Target, the ribonuclease P protein component from Rhodocyclales: MSRVHQAEQAAVVSYAYPRTYRLCKTDDYSSVFAFRKAIRGRYFMLHYRPNGGSSARFGAVIAKRLAKRAVQRNLLKRLGRETFRLRRDDLPGCDLILRLNASVKGASKAQLREDIVTLLQRLPR

Starting nanobody (VHH): QLQLVESGGGLVQAGGSMRLSCAASRNVDDYFVGWHRQAPGKQRELVAKILYALIYYADSVKGRFTISRDNTKNTVYLQMNSLKVEDTAVYYCAAMPLFSQREYWGQGTQVTVSS

In silico complex, binder last:
Amino acid sequence: MSRVHQAEQAAVVSYAYPRTYRLCKTDDYSSVFAFRKAIRGRYFMLHYRPNGGSSARFGAVIAKRLAKRAVQRNLLKRLGRETFRLRRDDLPGCDLILRLNASVKGASKAQLREDIVTLLQRLPR
Amino acid sequence: QLQLVESGGGLVQAGGSMRLSCAASRNVDDYFVGWHRQAPGKQRELVAKILYALIYYADSVKGRFTISRDNTKNTVYLQMNSLKVEDTAVYYCAAMPLFSQREYWGQGTQVTVSS
């Protein structure tokens, strides 16, 4: 393996979505939803709950009725995780769930990303 | 307003299988829907719950029970395999909306596992 290839793998690992920033357990999702705070975007809702820490954690859920194909749901989840990861340092200590709340028919990837960015910026401090 | 009706309970020998159904009176796609059980003299405990692709199982049933849903029928299922006498309980379906602390409960269905 070349030095360039190993450097690219190290960079990919450093930008990975580490477990400390993920909502992994179903009960964590339940706790965020039960807090009943959310911000509505054009395509998504951002549910949130302060977690008492300094770092945000993120998860995404996509109803099958709004995105019937698994490939489509996975692409939307990846878009949410990527957007969160790149902005993580600017977020308050909240557990976050991005939930698809409208059809994405006719929406560009850029429009979807901007919706997510706006939602993250609107989190209360 | 939301009604849940459990079915499928009954008597089964240890090692056997049984499938419970929870029929909802309307769409519950955006609800946590789950199964709780209460054995005689015990507190009610969560067995399994599902929301979208998120699934939870209690440790006591993991690997033996499977929760699933059919959104076209507004129905959630609990497939129970390798049943044990300690699985004997009344099984309740419960649904919780994402934006509410409100809980909707069915009437329960008895599951009895004989040795």

The site combined a helical stretch of the target, including Thr26, Asp27, Tyr29, Ser30 and Phe33, with strands bearing His47, Val61 and Arg99 and a loop running through Ala63 to Arg65. At the start, binder Phe32 (CDR1), Leu51 (CDR2) and Leu98 (CDR3) gathered around target Phe33. Binder Asp29 and Asp30 formed salt bridges with target Arg65, as did binder Lys49 with target Asp27. Residues are numbered sequentially along each chain, not by an antibody scheme.

All structures and binding effects here come from computation rather than experiment. Each trial was built on and compared with the best design so far, called the reference.

## Trial 1: F32W

The predicted effect of F32W was positive, and this variant became the reference. Tryptophan still lay against target Thr26 and Ser30 but no longer met Phe33, and binder Tyr56 lost its packing against target Thr26. These losses do not explain the improvement.

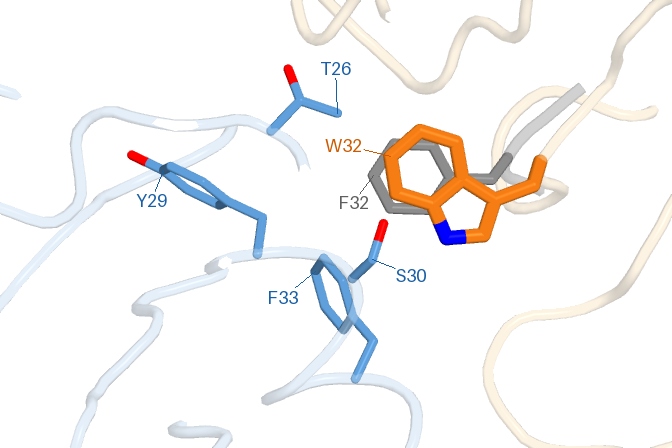
F32W, with the old side chain in gray, the new one in orange, and target Thr26, Tyr29, Ser30 and Phe33 in blue. Each close-up shows one of several predicted models, with close polar atoms joined by dashes; the discussion ignores those that don't recur across predictions.

## Trial 2: D29P, D30I, L51V

Together, D29P, D30I and L51V had a strongly negative predicted effect. The variant could not be placed reliably on the target. It lacked both carboxylates that had paired with target Arg65 and shortened a side chain touching target Phe33; any of these changes could have contributed.

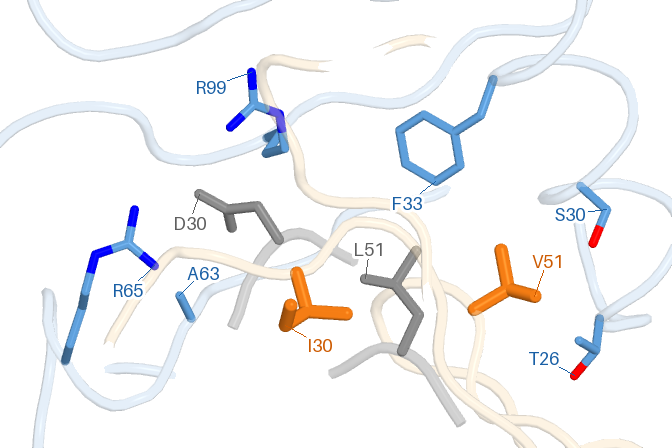
L51V and D30I laid onto the earlier design's pose, near target Phe33, Ala63 and Arg65.

## Trial 3: Y52G, F99S

Pairing Y52G with F99S was strongly negative for predicted binding and left the pose uncertain. Binder Tyr52 had covered target Val61, Ala63 and Arg99, while binder Phe99 had rested on target Met45 and His47. Removing both rings probably cost too much buried surface.

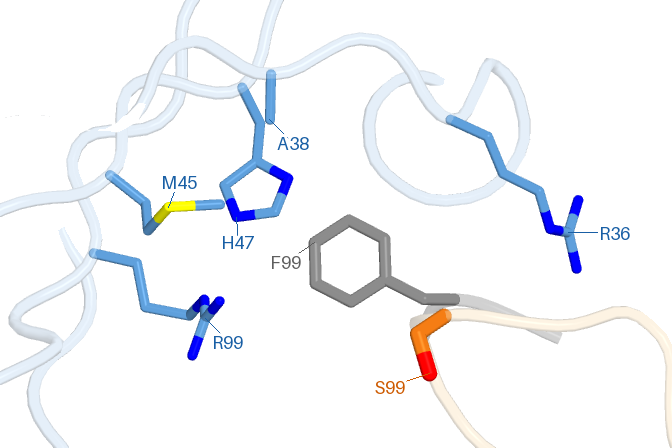
F99S laid onto the earlier design's pose, beside target Arg36, Met45 and His47.

## Trial 4: Y56D

Y56D had a negative predicted effect and was not kept. Tyrosine had only grazed target Thr26 and Asp27, whereas aspartate hydrogen-bonded to Thr26. However, hydrogen bonds from binder Lys49 to target Ser30 and from the binder's Ile55 backbone to target Thr26 disappeared, and binder Trp32 traded packing for a hydrogen bond at target Ser30. In this background, the losses seem to have outweighed the gains.

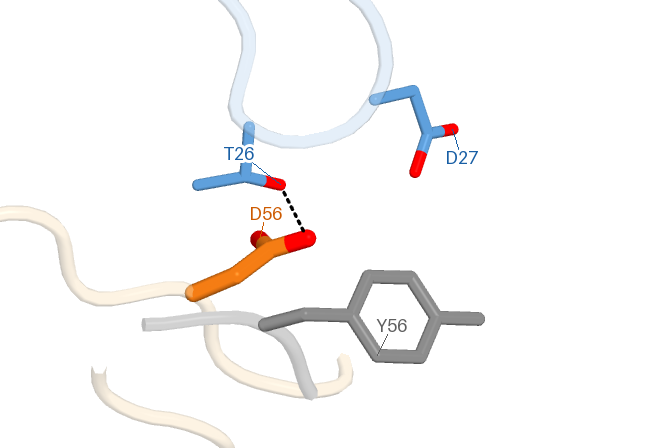
Y56D beside target Thr26 and Asp27.

## Trial 5: D29E, A53E

For D29E with A53E, the predicted effect was positive, and both were carried forward. Binder Glu29 gave up the aspartate's salt bridge to target Arg65, instead lying against Ala63 and Lys64 and hydrogen-bonding to the backbone of Lys64 and Arg65. Binder Glu53 formed a salt bridge with target Lys77, where alanine had made no lasting contact. Long acidic side chains plausibly suited this basic surface, though neither mutation can take the credit alone.

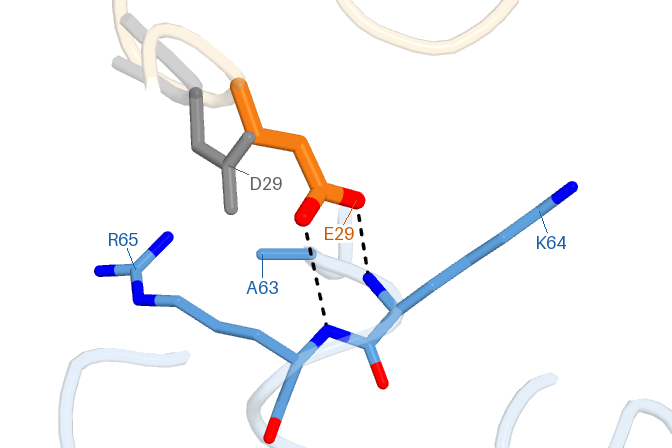
D29E beside target Ala63, Lys64 and Arg65.

## Trial 6: D30P, E53K

D30P and E53K produced a large negative predicted effect, with no dependable pose. The replaced residues had formed salt bridges with target Arg65 and Lys77, respectively. Proline may also have strained CDR1, and the new lysine may have been repelled by target Lys77.

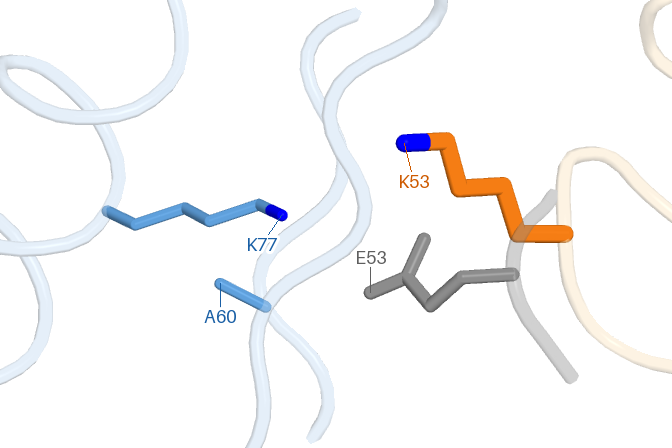
E53K near target Ala60 and Lys77.

## Trial 7: W32F

The reversal W32F was negative in its predicted effect, so Trp32 stayed. Both rings contacted target Thr26 and Ser30. Binder Glu29 and Lys49 gained salt bridges to target Arg65 and Asp27, while binder Tyr52 lost touch with target Ile62. The contacts offer no clear reason for the decline.

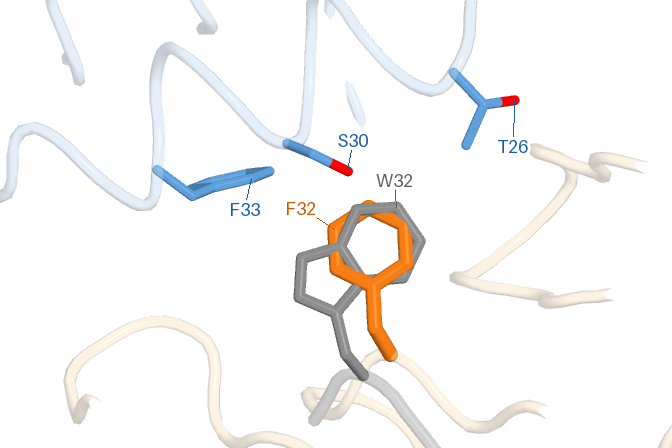
W32F beside target Thr26, Ser30 and Phe33.

## Trial 8: Y52W, L98I

With Y52W and L98I, the predicted effect was strongly negative. Binder Tyr52 had lain along target Val61, Ile62 and Ala63; tryptophan kept Val61 but otherwise met Phe33 and Arg99. Binder Ile98 retained target Phe33 and lost Arg99, and binder Glu29 lost its hold on target Ala63 and Lys64. Although both mutations were chemically conservative, the altered shapes apparently fitted poorly in combination.

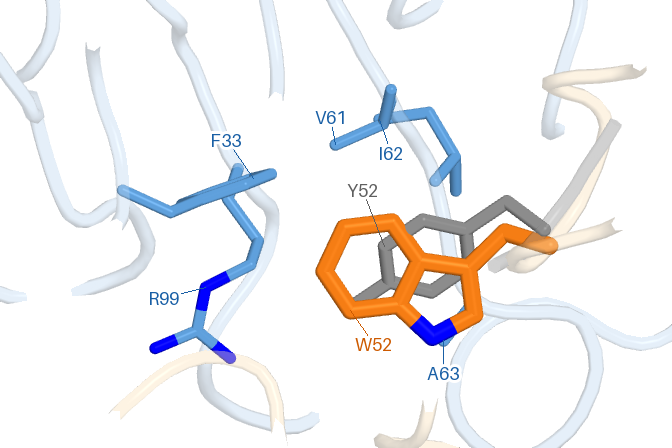
Y52W among target Phe33, Val61, Ile62, Ala63 and Arg99.

## Trial 9: D30L, Y52V, I55L

Combining D30L, Y52V and I55L had a large negative predicted effect, and no reliable pose emerged. The binder lost a carboxylate facing target Arg65 and the ring covering target Val61 to Ala63. Binder Ile55 had bonded to target Thr26 through its backbone, which leucine could in principle also do, so the other two mutations are the likelier causes.

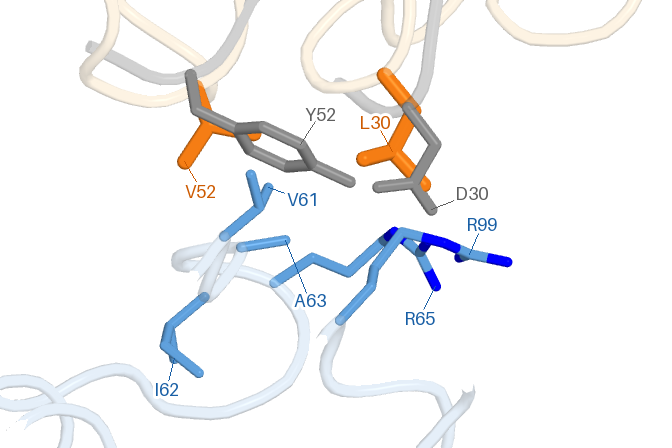
Y52V and D30L near target Val61, Ile62, Ala63 and Arg65.

## Trial 10: W32F, Y56D

Made together, W32F and Y56D had a strongly positive predicted effect and gave the new reference. Binder Phe32 reached target Tyr29 and Phe33 as well as Thr26 and Ser30. Where tyrosine had made only glancing contact, binder Asp56 nestled against target Lys25 and Thr26, hydrogen-bonding to both the backbone and side chain of Thr26. Salt bridges also formed from binder Glu29 and Lys49 to target Arg65 and Asp27.

Each mutation had been unfavorable alone. The smaller ring may have let the aspartate settle against the helix, although the earlier Y56D variant also lacked binder Glu29 and Glu53.

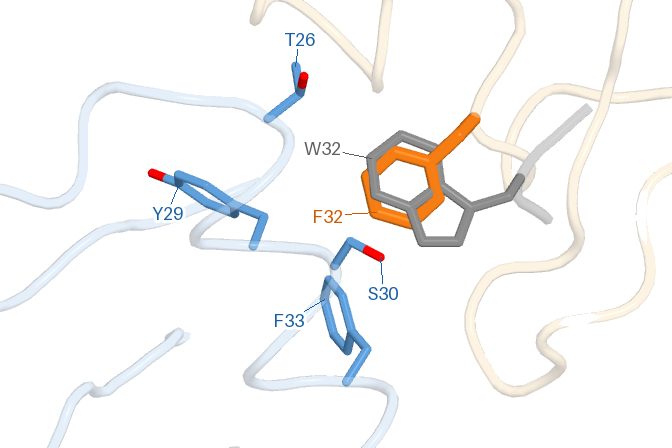
W32F among target Thr26, Tyr29, Ser30 and Phe33.

## Trial 11: E29S

E29S was negative for predicted binding. Glutamate had touched target Ala63, bonded to the Lys64 backbone and paired with Arg65. Serine made no lasting contact, presumably being too short to reach this loop, and the reference kept Glu29.

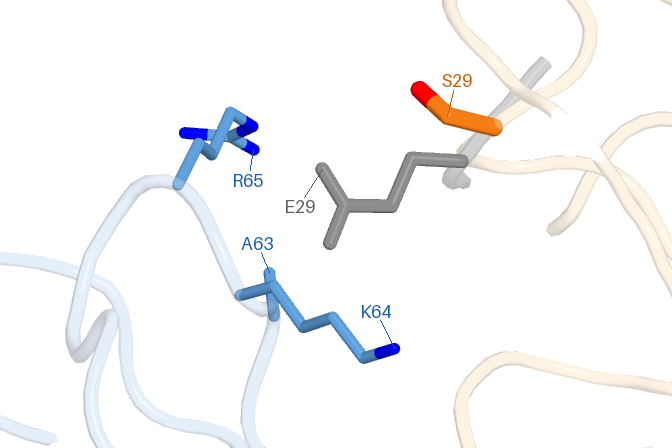
E29S near target Ala63, Lys64 and Arg65.

## Trial 12: L54I, L98M

The predicted effect of L54I with L98M was neutral, leaving the reference unchanged. Binder Ile54 added target Thr26 to the existing Tyr29 contact, and binder Met98 reached target Arg99 as well as Phe33. Two losses may have offset this: binder Leu51 left target Tyr29, and binder Phe99 lost a backbone hydrogen bond to target Arg36.

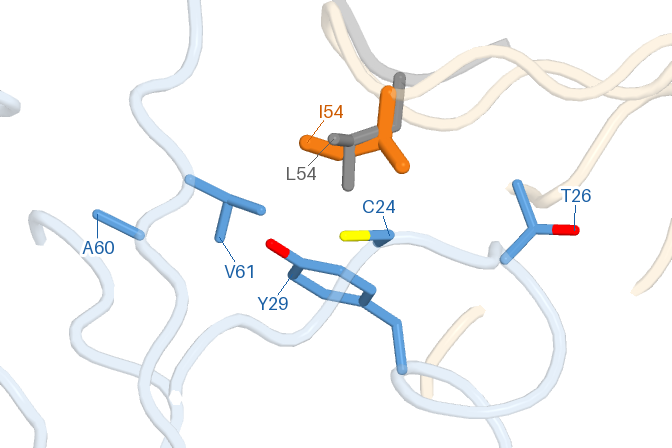
L54I near target Cys24, Thr26, Tyr29 and Val61.

## Trial 13: F32T, F99L

F32T and F99L together were strongly negative in predicted effect. Binder Thr32 only brushed target Ser30, where phenylalanine had spanned the helix from Thr26 to Phe33. Binder Phe99 had packed against target Phe33, His47 and Arg99, but leucine made only faint contact. The smaller side chains probably left these surfaces poorly covered; their separate costs are unknown.

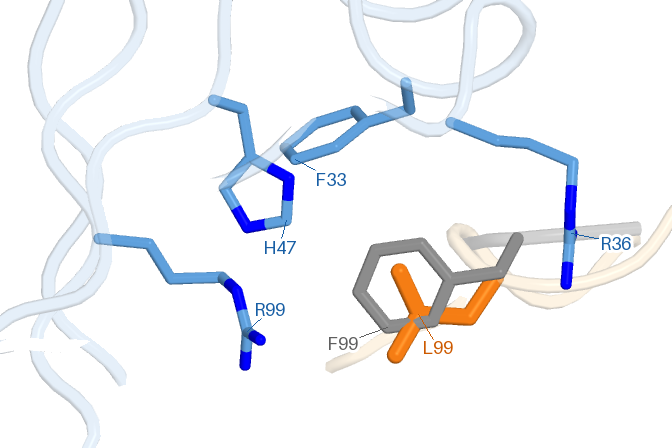
F99L near target Phe33, Arg36, His47 and Arg99.

## Trial 14: D56Q

For D56Q, the predicted effect was negative. Glutamine preserved the hydrogen bonds to target Thr26 but lost the close fit against Lys25 and Thr26. This suggests that aspartate's compact shape, or its charge near target Lys25, added something beyond hydrogen bonding.

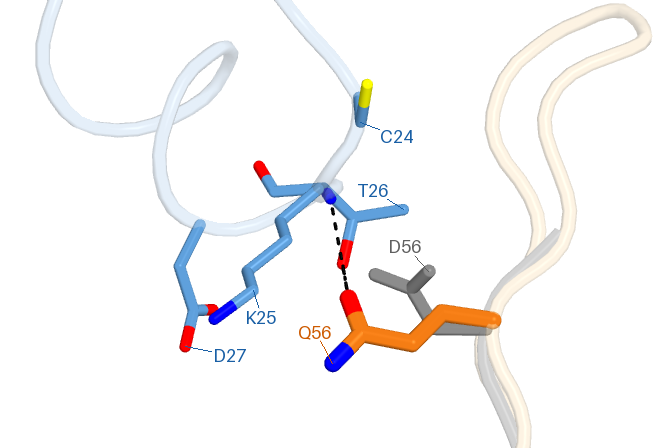
D56Q beside target Cys24, Lys25, Thr26 and Asp27.

## Trial 15: L98M

On its own, L98M left predicted binding essentially unchanged and was not adopted. The longer, flexible methionine again touched target Arg99 in addition to Phe33, while binder Leu51 again lost target Tyr29. Either side chain appeared adequate at binder position 98.

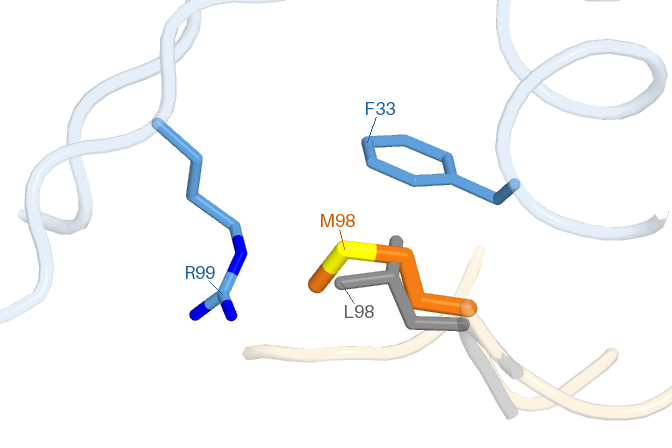
L98M beside target Phe33 and Arg99.

## Trial 16: Y52V, L98N

Y52V plus L98N had a large negative predicted effect, and the binding pose was unresolved. Valine removed the ring lying over target Val61 and Ala63, while asparagine put a polar amide where leucine had met target Phe33. Both plausibly weakened the hydrophobic center of the interface.

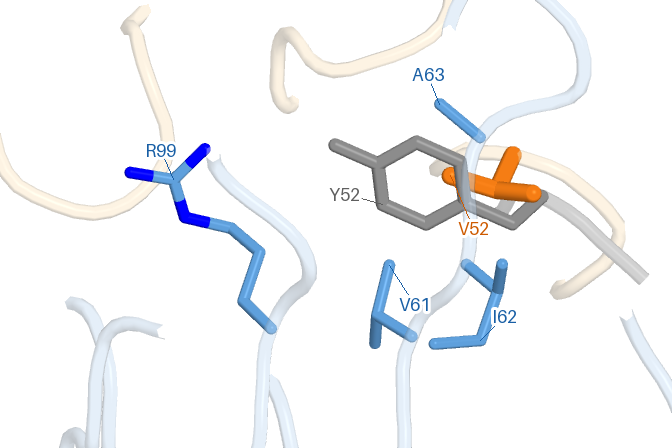
Y52V near target Val61, Ile62, Ala63 and Arg99.

## Trial 17: D56S

The predicted effect of D56S was strongly negative. Serine scarcely reached target Thr26, losing both the packing and the hydrogen bonds of aspartate. Binder Phe32 and Leu51 also lost target Tyr29, and binder Glu29 lost its salt bridge to target Arg65. Given the milder cost of glutamine, the bonds to target Thr26 probably helped seat the wider interface.

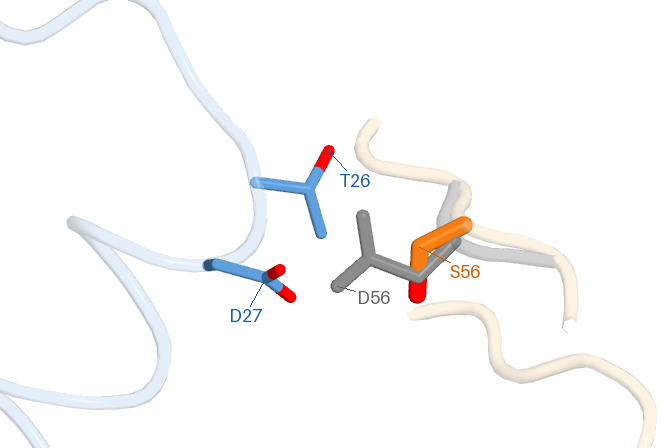
D56S near target Thr26 and Asp27, with the old binder laid onto the new pose.

## Trial 18: L54I

L54I alone was neutral in predicted effect, so the reference stood. Isoleucine kept target Tyr29 and added Thr26, which binder Lys49 now also touched. These extra contacts apparently contributed little.

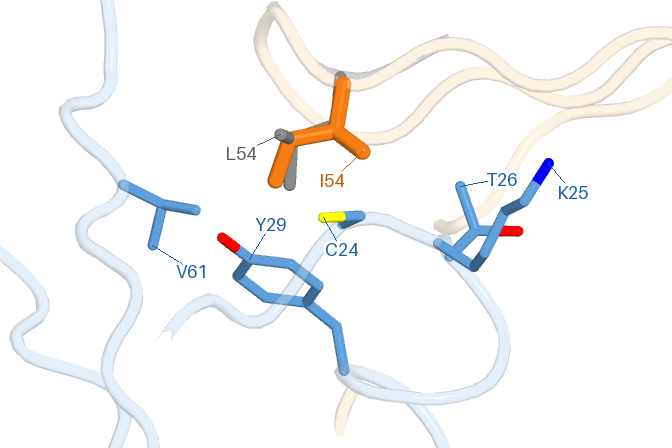
L54I among target Lys25, Thr26, Tyr29 and Val61.

## Trial 19: L51F, L54I, L98M

Combining L51F, L54I and L98M gave a positive predicted effect, and all three were kept. Binder Leu51 had rested on target Tyr29 alone, whereas phenylalanine spanned Tyr29, Phe33 and Val61. Binder Ile54 met target Lys25, Thr26 and Tyr29, and binder Met98 met target Phe33 and Arg99. Because L54I with L98M had been neutral, the gain points to L51F in this background, probably because its ring filled the hydrophobic space between helix and strand.

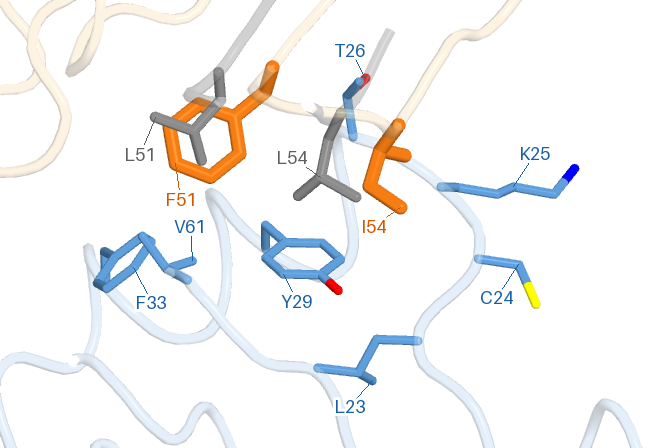
L54I and L51F among target Lys25, Thr26, Tyr29, Phe33 and Val61.

## The best design and what the target favors

The variant from trial 19 ranked best overall: QLQLVESGGGLVQAGGSMRLSCAASRNVEDYFVGWHRQAPGKQRELVAKIFYEIIDYADSVKGRFTISRDNTKNTVYLQMNSLKVEDTAVYYCAAMPMFSQREYWGQGTQVTVSS

It differed from the start by D29E, L51F, A53E, L54I, Y56D and L98M. Its predicted binding was far better, and its interface was modelled with confidence.

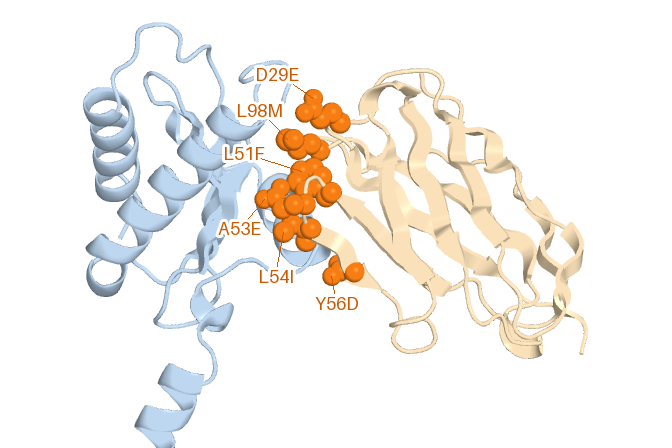
The whole final complex, with the target in pale blue, the binder in pale orange and the side chains that differ from the start as orange spheres.

The predictions favored an aromatic center: binder Phe32 along the target helix, binder Phe51 between target Tyr29, Phe33 and Val61, binder Tyr52 over target Val61 and Ala63, and binder Phe99 against target Phe33, His47 and Arg99. There was more latitude at binder position 54, which accepted leucine or isoleucine, and at 98, which accepted leucine or methionine.

Around that center, they favored complementary charges: binder Glu29 and Asp30 toward target Arg65, binder Glu53 toward target Lys77, and binder Lys49 toward target Asp27. Binder position 56 did best as an aspartate bonded to target Thr26, a benefit seen with binder Phe32 in place, so those two binder positions are best judged together.

The predictions disfavored serine at binder position 29 and serine or glutamine at 56. Every variant that replaced a central ring with a non-aromatic residue, or removed the acid at binder position 30, fared much worse, as did those carrying Y52W or E53K. Those mutations always came with others, so their individual costs remain uncertain.